# Nanobody replacements against Alba from Ignicoccus

Target, the DNA/RNA-binding protein Alba: MTKEVIVVRDKPVSEYVLNAVVAFNSGAEEVEIVGRGRYISKAVVVFNRLRERLEETLKVVNVEIGSEESRRGRPVAYIKIRVTQGL

Starting nanobody (both chains are numbered sequentially): QVQLQESGGGLVQAGGSLRLSCAASGQIDNIIMMGWFRQAPGKEREFVALIVWKRGTPYYADSVQGRFTISRDNAETTVYLQMNSLKPEDTAVYYCAAFAKRPGSSPGYHRYWGQGTQVTVSS

Modelled complex:
Amino acid sequence: MTKEVIVVRDKPVSEYVLNAVVAFNSGAEEVEIVGRGRYISKAVVVFNRLRERLEETLKVVNVEIGSEESRRGRPVAYIKIRVTQGL
Amino acid sequence: QVQLQESGGGLVQAGGSLRLSCAASGQIDNIIMMGWFRQAPGKEREFVALIVWKRGTPYYADSVQGRFTISRDNAETTVYLQMNSLKPEDTAVYYCAAFAKRPGSSPGYHRYWGQGTQVTVSS
Repeated sequence: MTKEVIVVRDKPVSEYVLNAVVAFNSGAEEVEIVGRGRYISKAVVVFNRLRERLEETLKVVNVEIGSEESRRGRPVAYIKIRVTQGL
Repeated sequence: QVQLQESGGGLVQAGGSLRLSCAASGQIDNIIMMGWFRQAPGKEREFVALIVWKRGTPYYADSVQGRFTISRDNAETTVYLQMNSLKPEDTAVYYCAAFAKRPGSSPGYHRYWGQGTQVTVSS
């Protein structure tokens, strides 16, 4: 199973959405949208925009929320939204 | 390999229109998407528009939505960008891009660029 991971940071939302569209059209079976810390809300925005463009063909496989240790040893909240395109 | 040839750039007044063309040649059977990126001096290359080749589904950057229209001609493997209501902020070198699926069942793509065509929008 092929999965493309998109880590949301400071680039425009439209660029992350483009990356997801390209991934699906290049053979990825799943795309995982990851947001950490202050980027969690933006990751949800990316997901919402992707859903708007793909409509009913986009399916949520899983949403994982939690906390993981940063490189500096601090807990950092995260969201991981895993989606597939059921065409 | 895929070769891309852009045309249609030039100088235009604000509010005007231009139509860019990009013809693909070479090993074009694996092309899955084509589109346009642009790069203004001192800035990173940014996405403008993309079209899924088989379905014709277009995607646009927020900054050009409603003003630019991407279209395709399957017979000639050519993509077009109709640029209306041009603004000085649209001034950039516009690059055609093609995304081609790797041979076999492996995921991923090869990305190809044209040489670019200058679009200059004066006030």

All structures and binding changes here come from computer predictions, not measurements.

## Trial 1: Asp29Phe/Pro107Phe/His110Glu

When introduced into this binder, Asp29Phe/Pro107Phe/His110Glu has essentially no effect on predicted binding. Even with new aromatic surface in CDR1 and CDR3, the variant is as hard to place on Alba as the starting nanobody, which remains the working design.

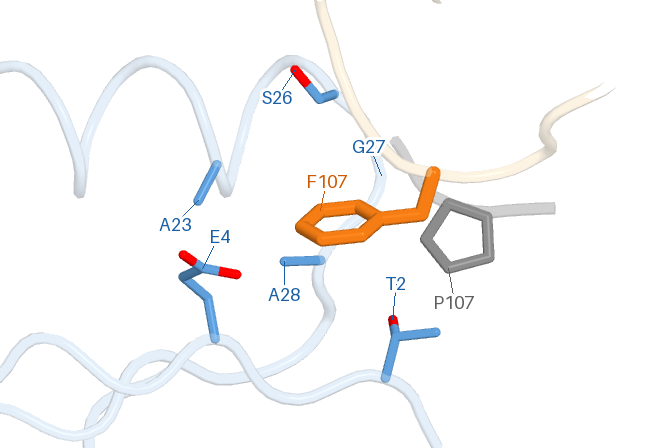
Pro107Phe with target Thr2, Ser26 and Gly27, showing the old side chain in gray, the new in orange and the target in blue. Here and below, any dashes link polar atoms that lie close in one sampled model; the discussion ignores those that don't recur across predictions.

## Trial 2: Leu50Ile/Arg55Glu/Tyr59Thr/Phe99Gly

Introducing Leu50Ile/Arg55Glu/Tyr59Thr/Phe99Gly is expected to lower binding. The set reverses a CDR2 charge and removes aromatic rings from CDR2 and CDR3, but there are no trustworthy contacts to explain the drop. It is discarded.

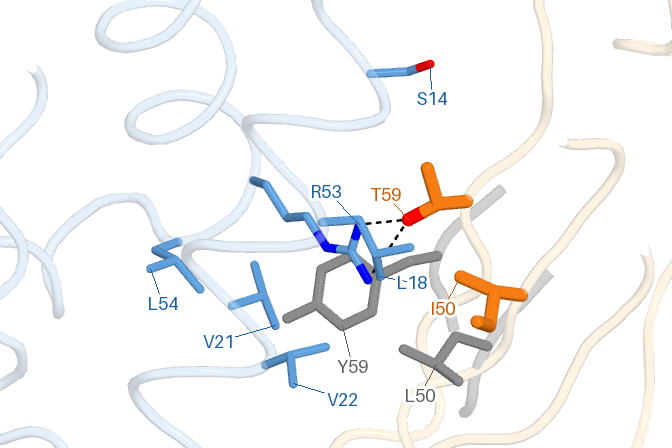
Tyr59Thr and Leu50Ile with target Leu18, Val21 and Arg53.

## Trial 3: Met33Ala/Lys54Arg/His110Pro

The short version for Met33Ala/Lys54Arg/His110Pro: likely worse binding. Alanine trims a CDR1 side chain, arginine keeps a CDR2 charge and proline constrains CDR3. The complex stays uncertain, so the cause is unclear, and the starting design stays.

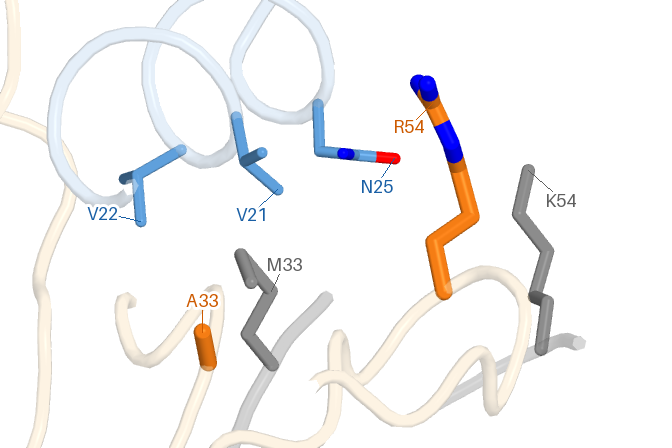
Met33Ala and Lys54Arg with target Val21, Val22 and Asn25.

## Trial 4: Leu50Lys/Tyr59Phe/Pro107His/Gly108Thr

For Leu50Lys/Tyr59Phe/Pro107His/Gly108Thr, modelled binding worsens. CDR2 gains a charge and loses a hydroxyl, while CDR3 takes on more polar side chains. No dependable binding geometry emerges to explain this, and nothing is kept.

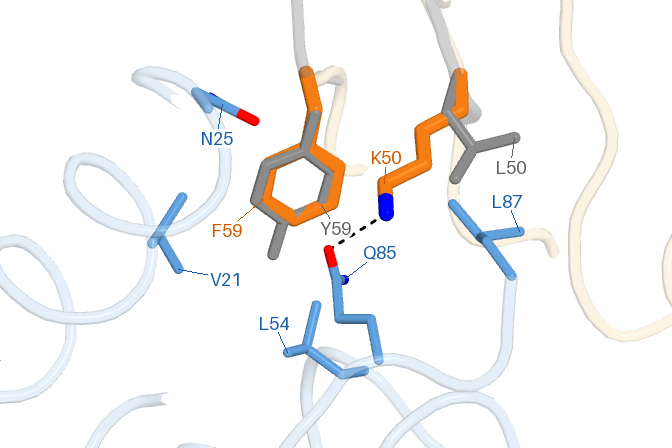
Leu50Lys and Tyr59Phe with target Val21, Asn25 and Leu54, the old binder overlaid on the new pose.

## Trial 5: Met33Phe/Leu50Glu/Gly108Leu/Tyr109Lys

In this binder, Met33Phe/Leu50Glu/Gly108Leu/Tyr109Lys impairs predicted binding. It adds bulk at binder positions 33 and 108 and charges at 50 and 109. Again the interface is too uncertain to interpret, and the set is dropped.

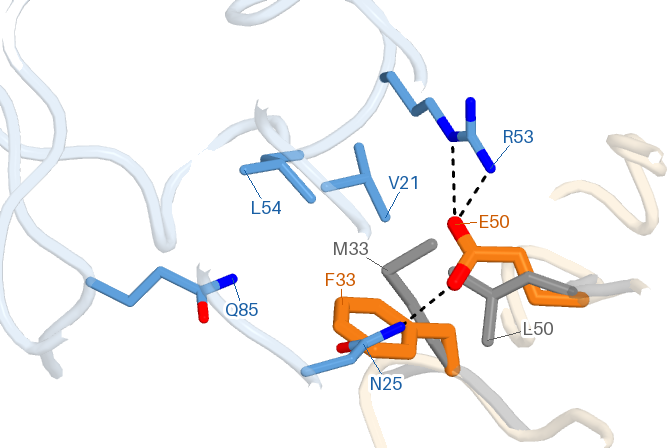
Met33Phe and Leu50Glu with target Val21, Asn25 and Arg53, the old binder overlaid on the new pose.

## Trial 6: Leu50Met/Gly108His

Introducing Leu50Met/Gly108His is predicted to raise binding. The nanobody now settles into a credible position, with its CDR2 Met50 against target Leu18 and its CDR3 His108 just grazing target Ser26. Flexible, nonpolar methionine plausibly suits the exposed leucine on this helix, though the replacements are not tested separately. This becomes the working design.

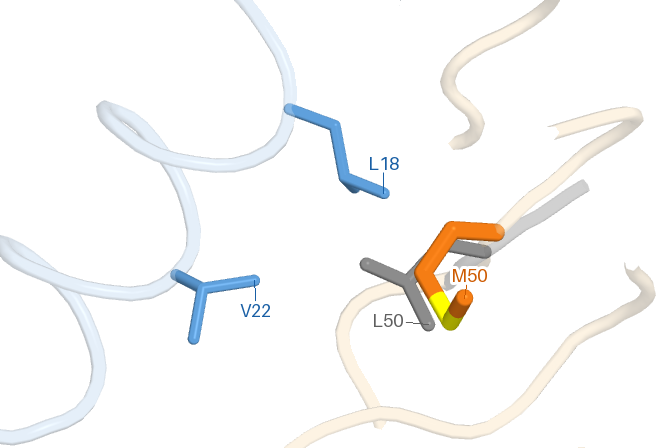
Leu50Met with target Leu18 and Val22.

## Trial 7: Ile32Tyr/Tyr109Val

The short version for Ile32Tyr/Tyr109Val: likely much worse binding. In the working design, binder Ile32 rests against target Asn25 and Ser26, and binder Tyr109 covers target Val22. The variant has no reliable placement. Tyrosine may fit poorly at 32, or valine may be too short at 109. Neither is kept.

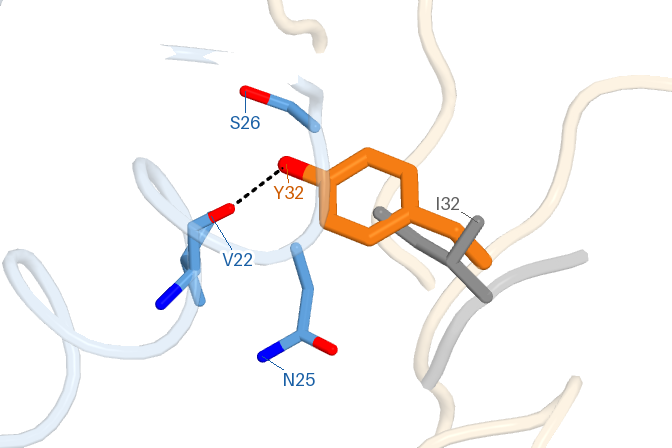
Ile32Tyr with target Val22, Asn25 and Ser26.

## Trial 8: Ile32Phe/Lys101Arg/Pro107Phe/His108Gly

With Ile32Phe/Lys101Arg/Pro107Phe/His108Gly, computed binding improves greatly. Binder Phe32 keeps isoleucine's contacts with target Asn25 and Ser26 and also reaches nonpolar Val22. Binder Arg101 hydrogen-bonds to the target Asn25 backbone, where lysine only brushed Ser26.

Binder Phe107 lies against target Thr2 and Gly27, where proline met Thr2, Ser26 and Ala28. Restored Gly108 makes a backbone-to-backbone hydrogen bond with target Ser26, perhaps because glycine lets CDR3 approach the helix end closely.

Elsewhere, binder Pro58 and Asp62 gain backbone hydrogen bonds with target Arg53 and Ser14, respectively, while binder Val52 loses its packing against target Asn25. The credit cannot be divided, and all four replacements enter the working design.

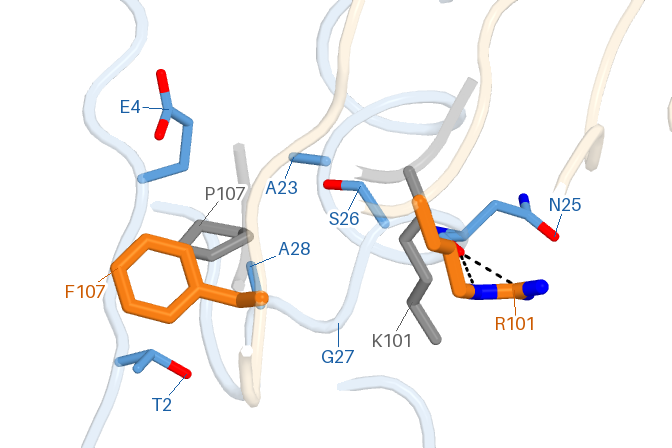
Pro107Phe and Lys101Arg with target Thr2, Asn25, Ser26 and Gly27.

## Trial 9: Thr57Leu/Tyr59Glu/Phe99Trp

When introduced here, Thr57Leu/Tyr59Glu/Phe99Trp sharply impairs predicted binding. Binder Leu57 presses against target Arg53, which threonine only skimmed. Binder Glu59 trades tyrosine's packing with target Val21 and Arg53 for contacts with Val17 and Arg49 and a salt bridge to Arg53. Binder Trp99 meets target Val22, as phenylalanine did.

These look reasonable, although binder Phe32 loses target Ser26, binder Met33 shifts from target Val21 to Leu18, and binder Asp62 loses its bond with target Ser14. The contacts do not clearly explain so large a drop. The working design is unchanged.

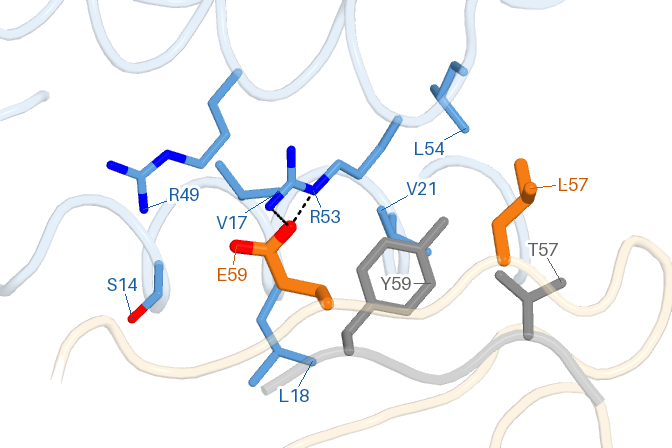
Tyr59Glu and Thr57Leu with target Val17, Arg49 and Arg53.

## Trial 10: Phe32Val/Tyr59Trp/Phe99Thr/Ser106Thr

Introducing Phe32Val/Tyr59Trp/Phe99Thr/Ser106Thr is expected to lower binding substantially. The complex becomes uncertain. Both binder phenylalanines had covered target Val22, so shrinking them may strip that nonpolar patch. A larger ring at 59, by target Val21 and Arg53, or branching at peripheral 106 could also contribute. The set is rejected.

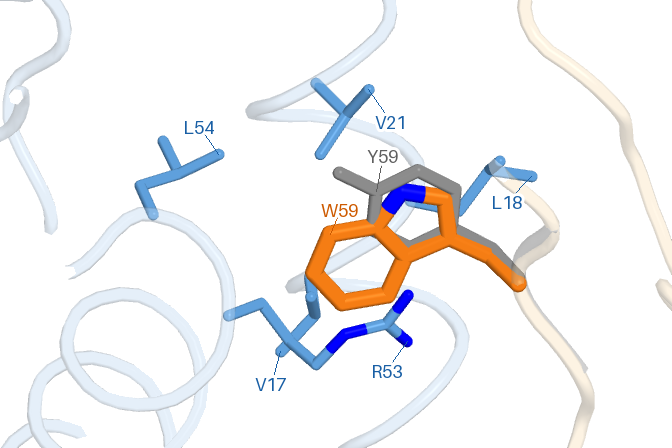
Tyr59Trp with target Val21 and Arg53, the variant overlaid on the earlier design's pose.

## Trial 11: Met50Leu/Val52Ile/Trp53Phe/Gly108Ser

The short version for Met50Leu/Val52Ile/Trp53Phe/Gly108Ser: likely far worse binding. These replacements look conservative, yet the nanobody can no longer be placed reliably. Binder Val52 and Trp53 had little or no steady contact, so suspicion falls on Met50, which met target Leu18, and Gly108, which bonded to target Ser26. None is carried forward.

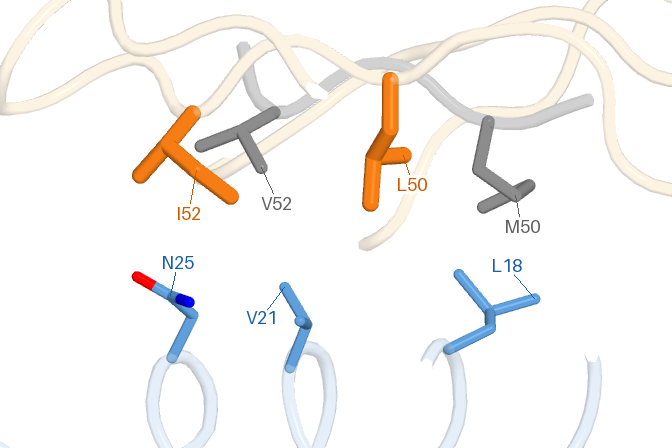
Val52Ile and Met50Leu with target Leu18, Val21 and Asn25.

## Trial 12: Phe32Leu/Ser106Gln/Phe107Tyr/Gly108Glu

For Phe32Leu/Ser106Gln/Phe107Tyr/Gly108Glu, modelled binding worsens severely. No convincing complex remains. The binder loses its ring by target Val22, while the CDR3 stretch facing target Ser26 and Gly27 takes larger, polar side chains. Either change could disrupt a close fit, and the working design stays.

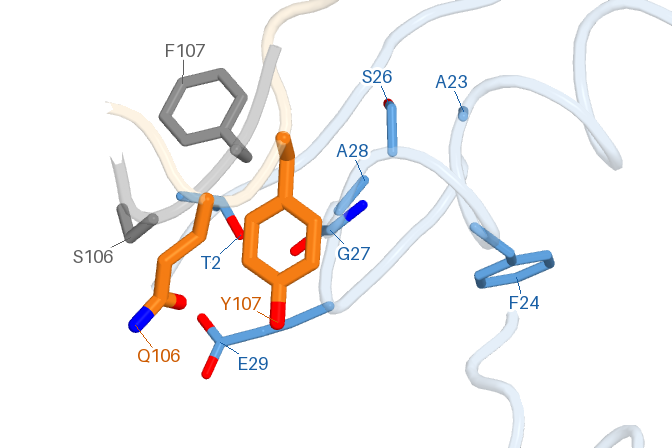
Phe107Tyr and Ser106Gln with target Thr2, Ser26 and Gly27, the variant overlaid on the earlier design's pose.

## Trial 13: Pro58Thr/Tyr59Glu/Phe99Trp

In this binder, Pro58Thr/Tyr59Glu/Phe99Trp improves predicted binding. Binder Thr58 retains proline's backbone hydrogen bond with target Arg53. Binder Glu59 gives up tyrosine's contact with target Val21 but touches Ser14 and Val17 and forms salt bridges with both Arg49 and Arg53, a good charge match. The broader ring of binder Trp99 spans target Leu18 as well as Val22.

Binder Met33 moves from target Val21 to Leu18, Met50 picks up target Val21, and Arg55 bonds to the target Leu87 backbone. Binder Asp62 loses its bond with target Ser14.

Trial 9 shares Glu59 and Trp99, so the opposite outcomes trace to Leu57 hurting, Thr58 helping, or both. This variant becomes the working design.

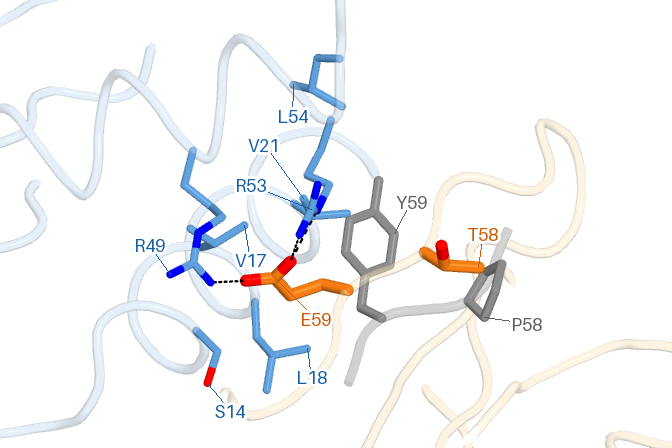
Tyr59Glu and Pro58Thr with target Ser14, Val17, Arg49 and Arg53.

## Trial 14: Phe32Trp/Thr58Ser/Ser106Thr/Tyr109Asn

Introducing Phe32Trp/Thr58Ser/Ser106Thr/Tyr109Asn is predicted to lower binding steeply. Binder Trp32 gains target Val21 but loses Ser26. Ser58 keeps the backbone bond with target Arg53, and Thr106 loses serine's faint contacts. Binder Asn109 hydrogen-bonds with target Asn25 and Ser26 but abandons Val22.

Binder Met33 also loses target Val22, and Met50 loses target Leu18 and Val21. The new hydrogen bonds apparently cannot repay the lost nonpolar packing. The set is discarded.

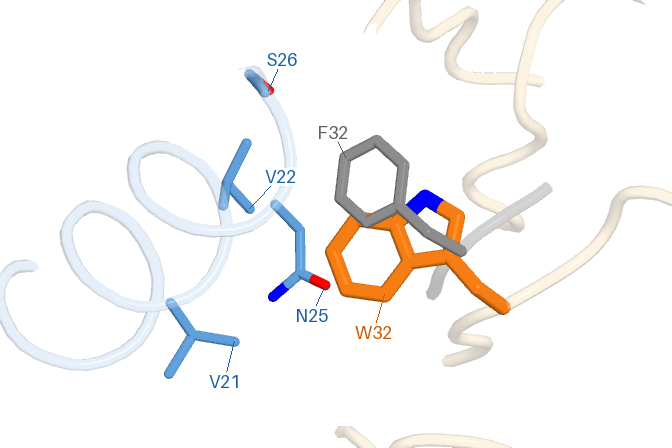
Phe32Trp with target Val21, Val22, Asn25 and Ser26.

## Trial 15: Arg55Tyr/Arg101Val/Phe107Trp/Tyr109Ser

The short version for Arg55Tyr/Arg101Val/Phe107Trp/Tyr109Ser: likely worse binding. Binder Tyr55 and Val101 forfeit the arginines' hydrogen bonds to the backbones of target Leu87 and Asn25, leaving only packing or a light touch. Trp107 reaches the same target residues as phenylalanine, and small Ser109 scarcely meets target Val22 and Ser26. Lost bonds and thinner coverage probably both matter, and nothing is kept.

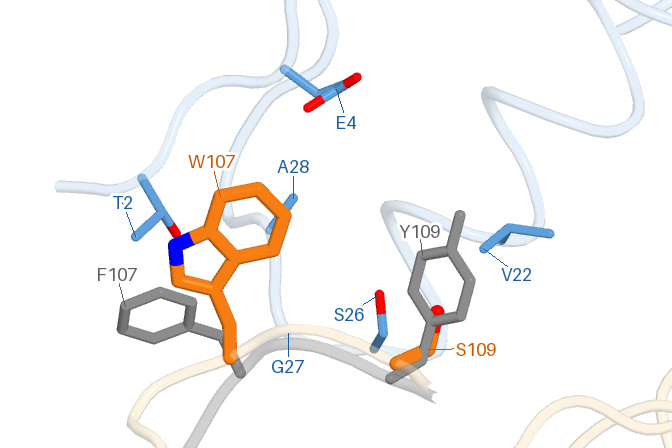
Phe107Trp and Tyr109Ser with target Thr2, Val22, Ser26 and Gly27.

## Trial 16: Phe32Ser/Trp99Tyr

With Phe32Ser/Trp99Tyr, computed binding worsens greatly. Binder Ser32 manages only a glancing contact with target Asn25, and Tyr99 keeps target Val22 but loses Leu18. Binder Met33 also leaves target Leu18 for Val21 and Asn25. The smaller side chains probably leave the helix's nonpolar face underfilled, so the working design stands.

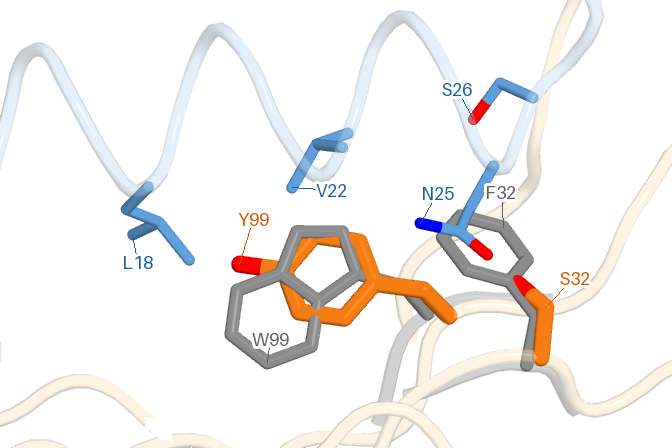
Phe32Ser and Trp99Tyr with target Leu18, Val22, Asn25 and Ser26.

## The final design

The best design comes from trial 13 and carries Ile32Phe/Leu50Met/Pro58Thr/Tyr59Glu/Phe99Trp/Lys101Arg/Pro107Phe. Its interface is confidently modelled, and its predicted binding is far better than at the start.

Final sequence: QVQLQESGGGLVQAGGSLRLSCAASGQIDNIFMMGWFRQAPGKEREFVAMIVWKRGTTEYADSVQGRFTISRDNAETTVYLQMNSLKPEDTAVYYCAAWARRPGSSFGYHRYWGQGTQVTVSS

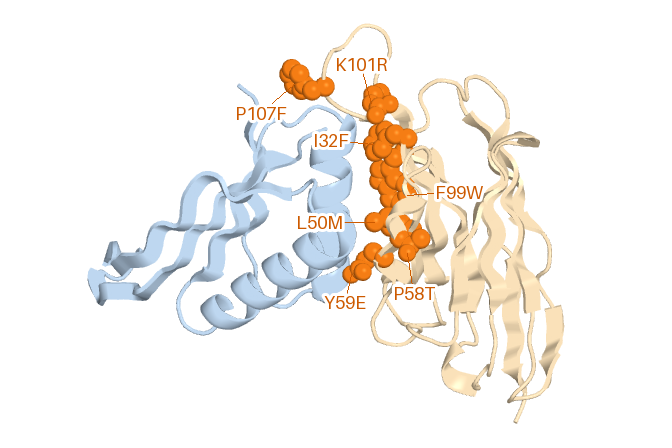
The whole final complex, with the target pale blue, the binder pale orange and side chains that differ from the start as orange spheres.

## What Alba wants from a binder

The predictions favor broad nonpolar coverage of target Leu18, Val21 and Val22, supplied by binder Phe32, Met33, Met50, Trp99, Tyr109 and framework Phe47. Around target Asn25, Ser26 and Gly27, they favor a long hydrogen-bond donor at binder 101, phenylalanine at 107 and a closely approaching glycine at 108.

Target Arg49 and Arg53 suit acidic partners: binder Glu59 pairs with both, and framework Asp62 with Arg49. Backbone hydrogen bonds involving binder Thr58 and Arg55 secure target Arg53 and Leu87.

The predictions disfavor sets that replace binder Phe32, shrink Tyr109, give up Gly108, remove Arg55 and Arg101, or put leucine at 57. Since every trial combines replacements, each single-position preference remains an inference.